Scientist: A lone cysteine lies among the strands where this antibody Fv meets its target, pyrimidine/purine nucleoside phosphorylase from Aliivibrio salmonicida.

The target is: MLTVNSYFDESVKSIGFEQNKNAISVGVMLPGSYTFGTNAAEKMTVVTGSLTIKRSSDADWVTFSSGEFFSVEGSSSFDVNVEIETAYLCEYL

The starting design is: VH: EVQLVQSGAEVKKPGSSVKVSCKASGYTFTDYRIHWVRQAPGQGLEWIGEIRTRSGKTNYNQKFKDRATLTVDKSTSTAYMELSSLRSEDTAVYYCARRQESPAGPIGFAIWGQGTLVTVSS VL: DIQMTQSPSSVSASVGDRVTITCKASQGNELYFAWYQQKPGKSPKLLIYALGYLFSGVPSRFSDSGSGTDFTLTISSLQPEDFATYFCQQYDDSSYTFGGGTKVEIK

The predicted pose of the binder on its target:
Amino acid sequence: MLTVNSYFDESVKSIGFEQNKNAISVGVMLPGSYTFGTNAAEKMTVVTGSLTIKRSSDADWVTFSSGEFFSVEGSSSFDVNVEIETAYLCEYL
Amino acid sequence: EVQLVQSGAEVKKPGSSVKVSCKASGYTFTDYRIHWVRQAPGQGLEWIGEIRTRSGKTNYNQKFKDRATLTVDKSTSTAYMELSSLRSEDTAVYYCARRQESPAGPIGFAIWGQGTLVTVSS
Amino acid sequence: DIQMTQSPSSVSASVGDRVTITCKASQGNELYFAWYQQKPGKSPKLLIYALGYLFSGVPSRFSDSGSGTDFTLTISSLQPEDFATYFCQQYDDSSYTFGGGTKVEIK
């Protein structure tokens, strides 16, 4: 059964699934500002749109567009600014 | 450091109400849901409900829907759980907990308050 | 709502033993499945989340697995600090259900 996740009062939604024992999610963020935490390290790929992020180790905001990806360290957090509706893929590392 | 600090123990009579507080610190309160879980003496954990701290929107365990009320005060970063029409079987430790959010999915209840003992006796 | 049946209710074990605890869900194939440890007088502590992911600071002797409706926590070599009560949990966006708990105690 597919699992649907909702965050930030429905501004971010994802579908979680398992593939070869790996937890994966595909989601959409509406325009807005969000803060996410991590426990395991994660890789995020922008499918369409863009994400402007700042990780704990970042000196400044960095923008990732369609087809680009970034990693977030485990046991960390990062801020996200979203200008337009953006789809993403997220995987544990 | 992220913390949830709860109000002190309470002794209540059957038929009364109790309101337990949970003050958050070390993070942006409106970014995370607050959950409430109880544990009767020597028993397991029982989920009561959750509140989305930005909007105040709630979701309750059906068992408690008619008696539990979850609220927040954003100005003090405090969540509240009120349980009405108390019975002796409501004697328990009541916990608040924060669900951790990640883009890969929710992580579960990573942060817990210290618990509040509510004793219901005549 | 999903119901979680956890067994056994208690287990007596010695340091170094392999301990296995099971939970059965009323509905199968839950990705968002967690295990918690609780010591007397303390709040629960998250051990494992999302079926197989260790929470930060949790020793690698803890693992879990799941297939269909059956979920298992394994402690590969029990340590003195592992004597506690363990709870499974299904946690998705629509409901949150804990198992009844398993007390792991000294034999």
């Amino acid at each position: 059964m597919l699992t649907v996740n909702s965050y930030f009062d429905e501004s971010v939604k994802s579908i979680g699934f398992e593939q070869n024992k790996n937890a994966i999610s595909v989601g959409v963020m509406l325009p807005g500002s969000y803060t996410f935490g991590t426990n395991a390290a994660e890789k995020m790929t922008v499918v369409t749109g863009s994400l402007t992020i700042k990780r704990s180790s970042d000196a400044d905001w960095v923008t990732f567009s369609s087809g680009e990806f970034f990693s977030v360290e485990g046991s960390s957090s990062f801020d996200v600014n979203v200008e337009i509706e953006t789809a993403y893929l997220c995987e544990y590392l | 450091e992220v913390q949830l600090v709860q109000s002190g123990a309470e002794v209540k009579k059957p038929g009364s109400s109790v309101k337990v507080s949970c003050k958050a610190s070390g993070y942006t309160f409106t970014d995370y849901r607050i959950h409430w879980v109880r544990q009767a003496p020597g028993q397991g954990l029982e989920w009561i409900g959750e509140i989305r701290t930005r909007s105040g929107k709630t979701n309750y365990n059906q068992k408690f829907k008619d008696r539990a009320t979850l609220t927040v005060d954003k100005s003090t970063s405090t969540a509240y759980m009120e349980l009405s029409s108390l019975r002796s079987e409501d004697t328990a430790v009541y916990y608040c907990a924060r669900r951790q959010e990640s883009p890969a999915g929710p992580i579960g209840f990573a942060i817990w308050g210290q618990g509040t003992l509510v004793t219901v006796s005549s | 709502d999903i119901q979680m049946t956890q067994s056994p209710s208690s287990v007596s074990a010695s340091v170094g033993d392999r301990v296995t605890i099971t939970c059965k869900a009323s509905q199968g194939n839950e990705l968002y499945f967690a295990w918690y440890q609780q010591k007397p007088g303390k709040s629960p502590k998250l051990l494992i989340y999302a079926l197989g992911y260790l929470f930060s600071g949790v020793p690698s002797r803890f693992s879990d697995s799941g297939s269909g409706t059956d979920f298992t926590l394994t402690i590969s070599s029990l340590q003195p600090e592992d004597f506690a009560t363990y709870f499974c949990q299904q946690y998705d966006d629509s409901s949150y259900t804990f198992g009844g708990g398993t007390k792991v105690e000294i034999k």

How do we judge edits?

Colleague: Structures and outcomes are computed, not measured, with each effect inferred from how a model rates the predicted interface. HC and LC mark the binder's heavy and light chains, numbered sequentially; unmarked residues are the target's.

Scientist: What does HC R52D+Q100M+G105L do?

Colleague: Computed binding goes down. HC Arg52 forms a salt bridge with Glu10, whereas aspartate puts a negative charge beside Asp9. That repulsion may outweigh the new packing of HC Leu105 against Tyr92. We keep the start.

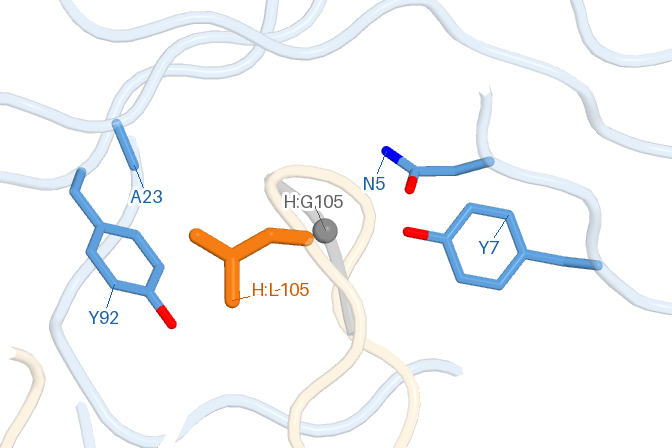
HC G105L near Asn5, Tyr7 and Tyr92, with the old side chain gray, the new orange and the target blue. The close-ups each come from a single predicted structure, whose polar contacts are dashed; some don't hold up in repeat predictions, and the text doesn't count them.

Scientist: And HC S102T+A104L?

Colleague: It is predicted to bind more tightly and becomes the running best. HC Thr102 keeps serine's hydrogen bonds to Tyr7 and Glu42. HC Leu104 still touches Cys90 and Tyr92, but also reaches Ala23, Ile24, Ser25 and Glu91, probably filling space that alanine leaves empty.

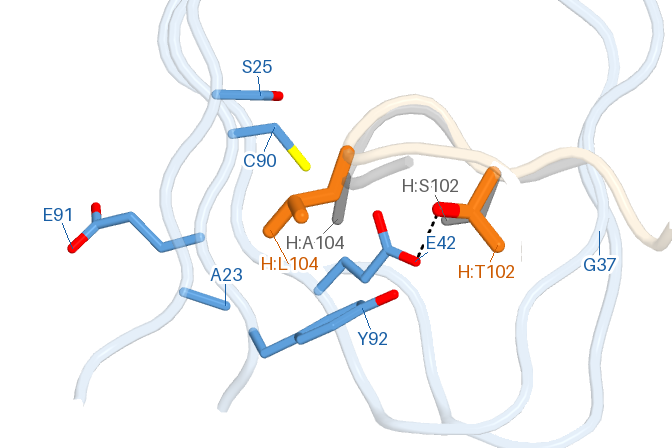
HC S102T+A104L among Ala23, Glu42, Cys90 and Tyr92.

Scientist: What about HC T102Y + LC Y49D on top of that?

Colleague: A large predicted loss, so neither stays. HC Tyr102 lies against Gly37, Thr38 and Asn39 but gives up the Glu42 hydrogen bond. LC Asp49 still bonds to Asn39, yet loses tyrosine's packing on Asn39 and Tyr92 and its bond to the Ala40 backbone. Either edit could be responsible.

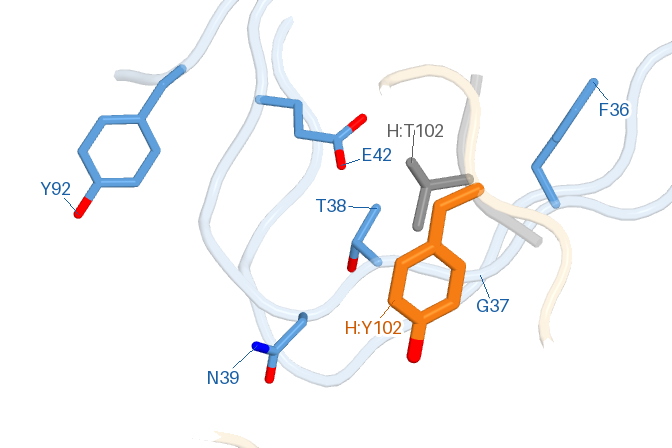
HC T102Y beside Gly37, Asn39 and Glu42.

Scientist: How does HC D31M + LC N29S fare?

Colleague: Computed binding is about level, and the running best stands. HC Met31 adds Tyr34 to the existing Phe8 contact, while LC Ser29 loses asparagine's hydrogen bond to the Met1 backbone. The effects may cancel, or both may be small.

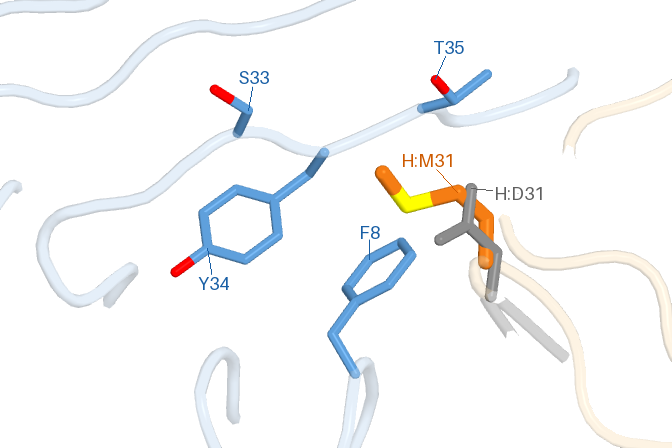
HC D31M beside Phe8 and Tyr34.

Scientist: And HC L104A+G105K + LC D93Y?

Colleague: That design is far less likely to bind, by the model, and is dropped. It cannot be placed reliably on the target, so there are no new contacts to read. Shrinking HC Leu104 presumably sacrifices packing, but the two bulkier replacements could also interfere.

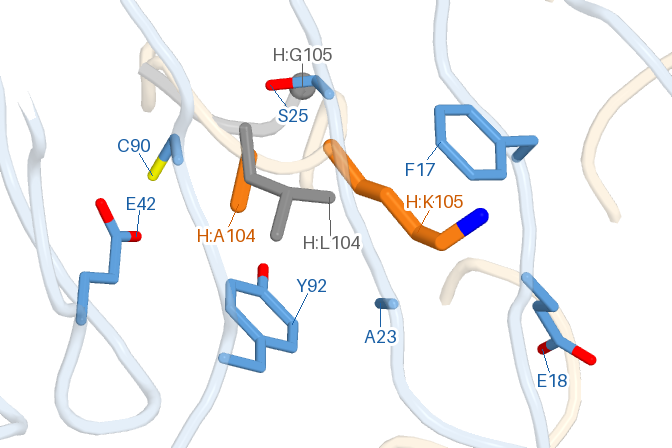
HC L104A+G105K with Ala23, Glu42, Cys90 and Tyr92.

Scientist: What happens with HC T102N + LC D93H?

Colleague: It is predicted to bind more weakly, so we leave it. HC Asn102 keeps threonine's bonds and adds one to the Gly37 backbone. LC His93 still touches Ser6 but loses aspartate's bond to that backbone and its Asn5 contact. Those losses may matter, though asparagine could also fit less well.

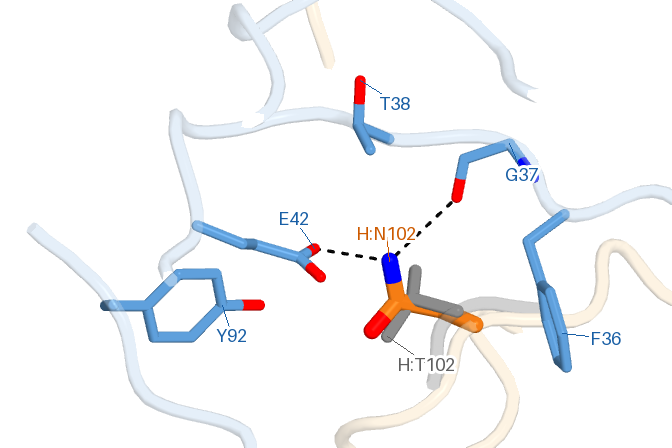
HC T102N near Gly37 and Glu42.

Scientist: And HC T102S+G105L?

Colleague: There is little predicted change, and neither is kept. HC Ser102 preserves the Glu42 bond, suggesting that either small hydroxyl side chain serves. HC Leu105 bonds to Tyr7 through its backbone, just as glycine does.

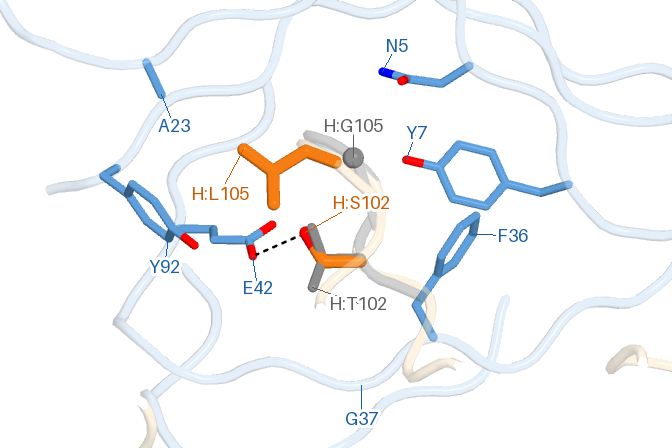
HC T102S+G105L near Tyr7, Glu42 and Tyr92.

Scientist: What about HC D31S+R52Y?

Colleague: Computed binding falls sharply, and both are discarded. HC Ser31 still touches Phe8, but HC Tyr52 trades the Glu10 salt bridge for packing against Asp9. Although HC Lys57 picks up Glu10, both designs replacing HC Arg52 suggest that this acidic loop prefers arginine there.

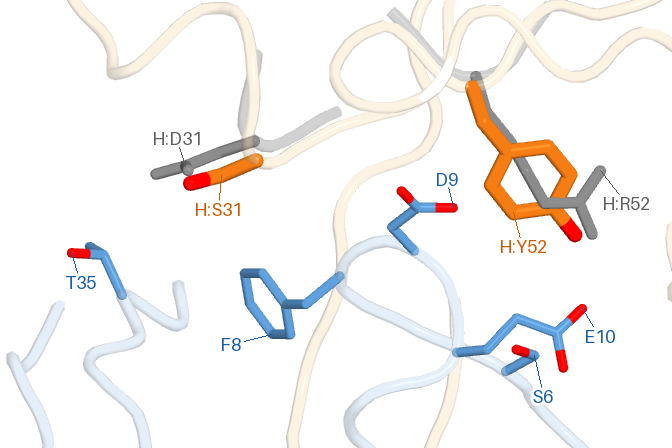
HC D31S+R52Y beside Phe8, Asp9 and Glu10.

Scientist: And HC S55P + LC L54Q?

Colleague: A predicted loss, leaving the running best unchanged. HC Pro55 rests against Asp9 but lacks serine's hydroxyl to bond with it, a plausible cost. LC Gln54 retains leucine's backbone bond to Asn39.

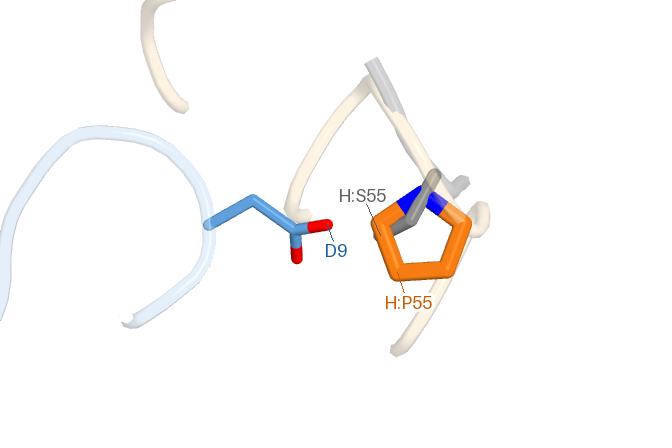
HC S55P beside Asp9.

Scientist: What does LC A50F+D93S do?

Colleague: Predicted binding hardly moves, so neither carries forward. LC Phe50 presses against Tyr92, which alanine only grazes. LC Ser93 exchanges aspartate's Asn5 and Ser6 contacts for a bond to the Val4 backbone. Together they look like an even trade.

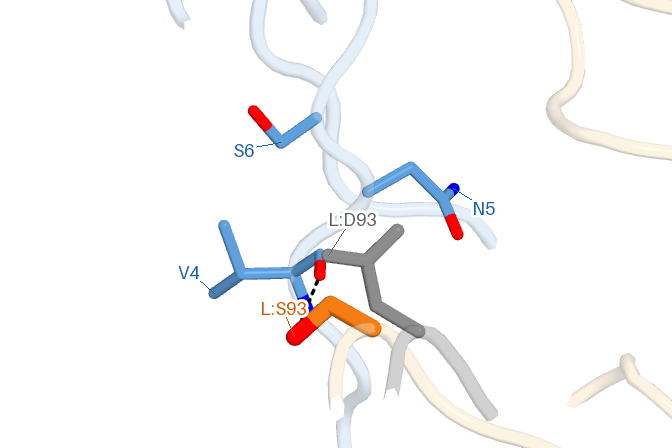
LC D93S along Val4, Asn5 and Ser6.

Scientist: And HC D31M+R54K?

Colleague: Computed binding goes up, making this the running best. HC Met31 extends beyond Phe8 to Tyr34 and Thr35, and its flexible, nonpolar side chain plausibly suits those aromatic neighbours. HC Lys54, like the arginine before it, only brushes Asp9. Since HC D31M brings no predicted gain alongside LC N29S, methionine alone cannot take the credit.

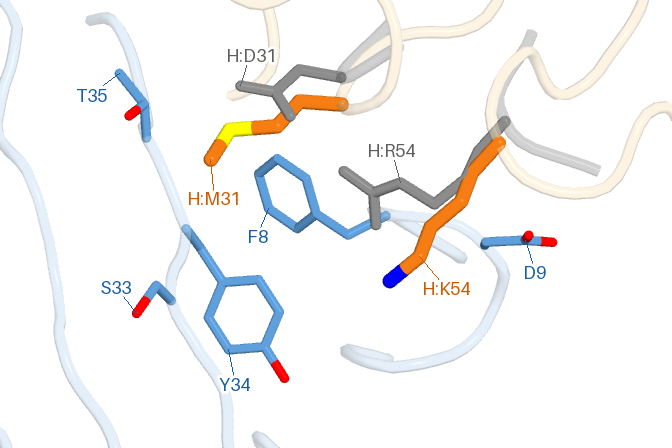
HC D31M+R54K near Phe8, Asp9, Tyr34 and Thr35.

Scientist: From there, what about HC Y32D + LC N29S?

Colleague: The model makes it less likely to bind, and it is set aside. HC Tyr32 bonds to the Thr35 backbone, while the shorter aspartate finds no lasting contact. LC Ser29 swaps a Thr3 hydrogen bond for contact with Met1. Either lost bond could contribute.

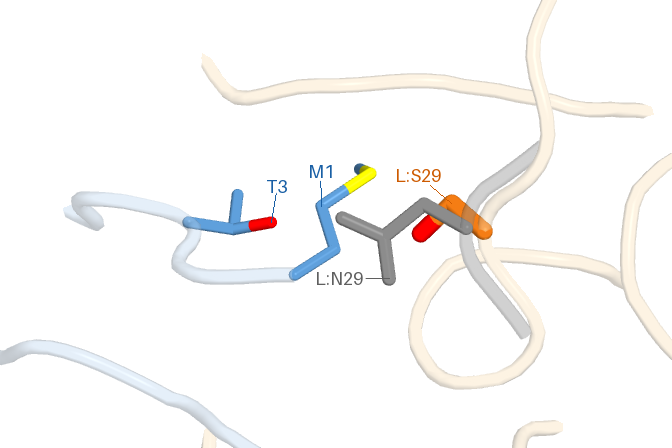
LC N29S beside Met1 and Thr3.

Scientist: And HC G105L + LC L51I?

Colleague: Computed binding stays much the same, so we keep the running best. The backbone bond from HC position 105 to Tyr7 survives again. LC Ile51 loses leucine's packing against Glu18 and Ala23, which seems dispensable in this combination.

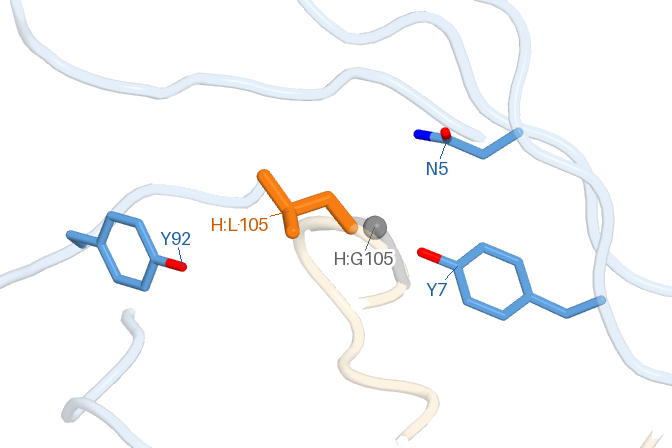
HC G105L near Asn5, Tyr7 and Tyr92.

Scientist: What happens with HC T102S+L104A?

Colleague: Restoring these starting residues is a predicted loss, so it is rejected. HC Ser102 keeps the same bonds. HC Ala104 gains contact with Glu42 but no longer reaches Ala23, Ile24 or Glu91. Because serine is tolerated alongside HC G105L, losing leucine is the likelier cause.

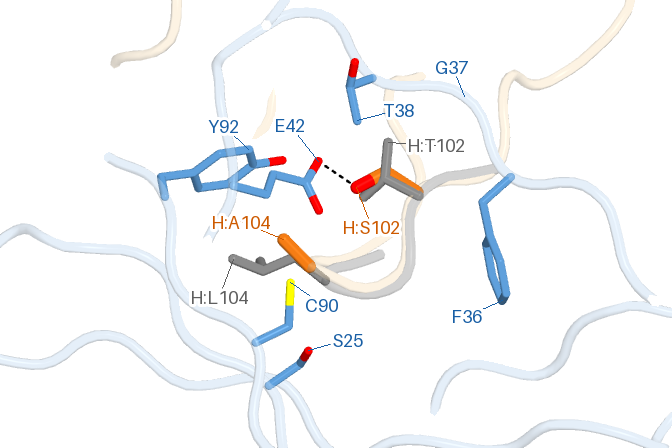
HC T102S+L104A among Ser25, Glu42, Cys90 and Tyr92.

Scientist: And HC Q100M + LC N29S+Y32N?

Colleague: This design is more likely to bind, by the model, and all three edits stay. HC Met100 packs against Gly37 and Thr38, giving up glutamine's bond to the Thr38 backbone. LC Ser29 loses the Thr3 bond. LC Asn32 keeps the Asn5 bond but sheds tyrosine's packing and its bond to Gly16. These local changes do not explain the gain, though added backbone bonds from HC Pro103 to Tyr7 and HC Leu104 to Ser25 suggest a better-seated loop.

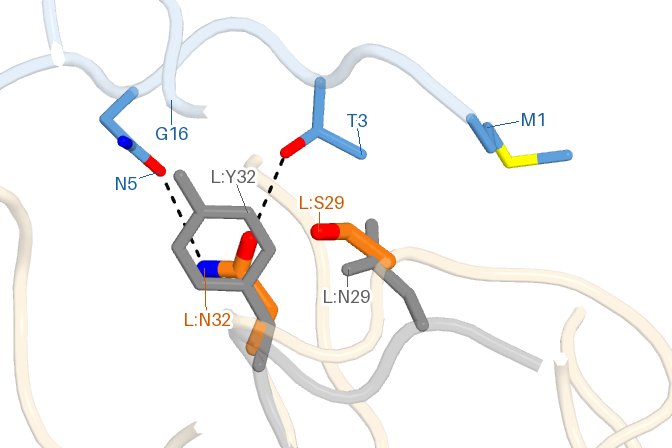
LC N29S+Y32N near Met1, Thr3, Asn5 and Gly16.

Scientist: Which design is best overall?

Colleague: That one, carrying HC D31M+R54K+Q100M+S102T+A104L and LC N29S+Y32N. It is predicted to bind far more tightly than the start, with a confidently modelled interface.

Its sequence is: VH: EVQLVQSGAEVKKPGSSVKVSCKASGYTFTMYRIHWVRQAPGQGLEWIGEIRTKSGKTNYNQKFKDRATLTVDKSTSTAYMELSSLRSEDTAVYYCARRMETPLGPIGFAIWGQGTLVTVSS VL: DIQMTQSPSSVSASVGDRVTITCKASQGSELNFAWYQQKPGKSPKLLIYALGYLFSGVPSRFSDSGSGTDFTLTISSLQPEDFATYFCQQYDDSSYTFGGGTKVEIK

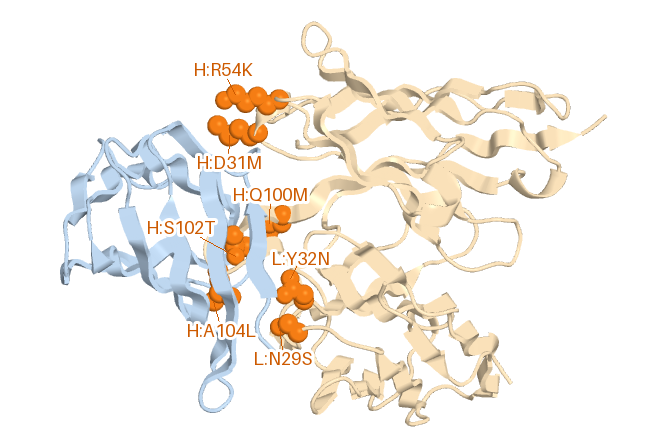
The final complex, with the target pale blue, the binder pale orange and side chains that differ from the start as orange spheres.

Scientist: So what does this target want?

Colleague: The predictions favor a nonpolar tip on the third HC binding loop: HC Pro103 against Phe36, Met44, Phe78 and Cys90, and HC Leu104 spanning Ala23 to Tyr92. Beside it, they favor a small hydroxyl at HC 102 for Glu42. Around that core, they favor HC Arg52 and HC Ser55 facing the acidic loop, tyrosines at HC 32 and LC 49 reaching target backbone, and possibly methionine at HC 31 and HC 100.

They argue against shrinking HC Leu104, enlarging HC Thr102, replacing HC Arg52, or exchanging those tyrosines for aspartate. Because the edits come in groups, each preference remains an inference.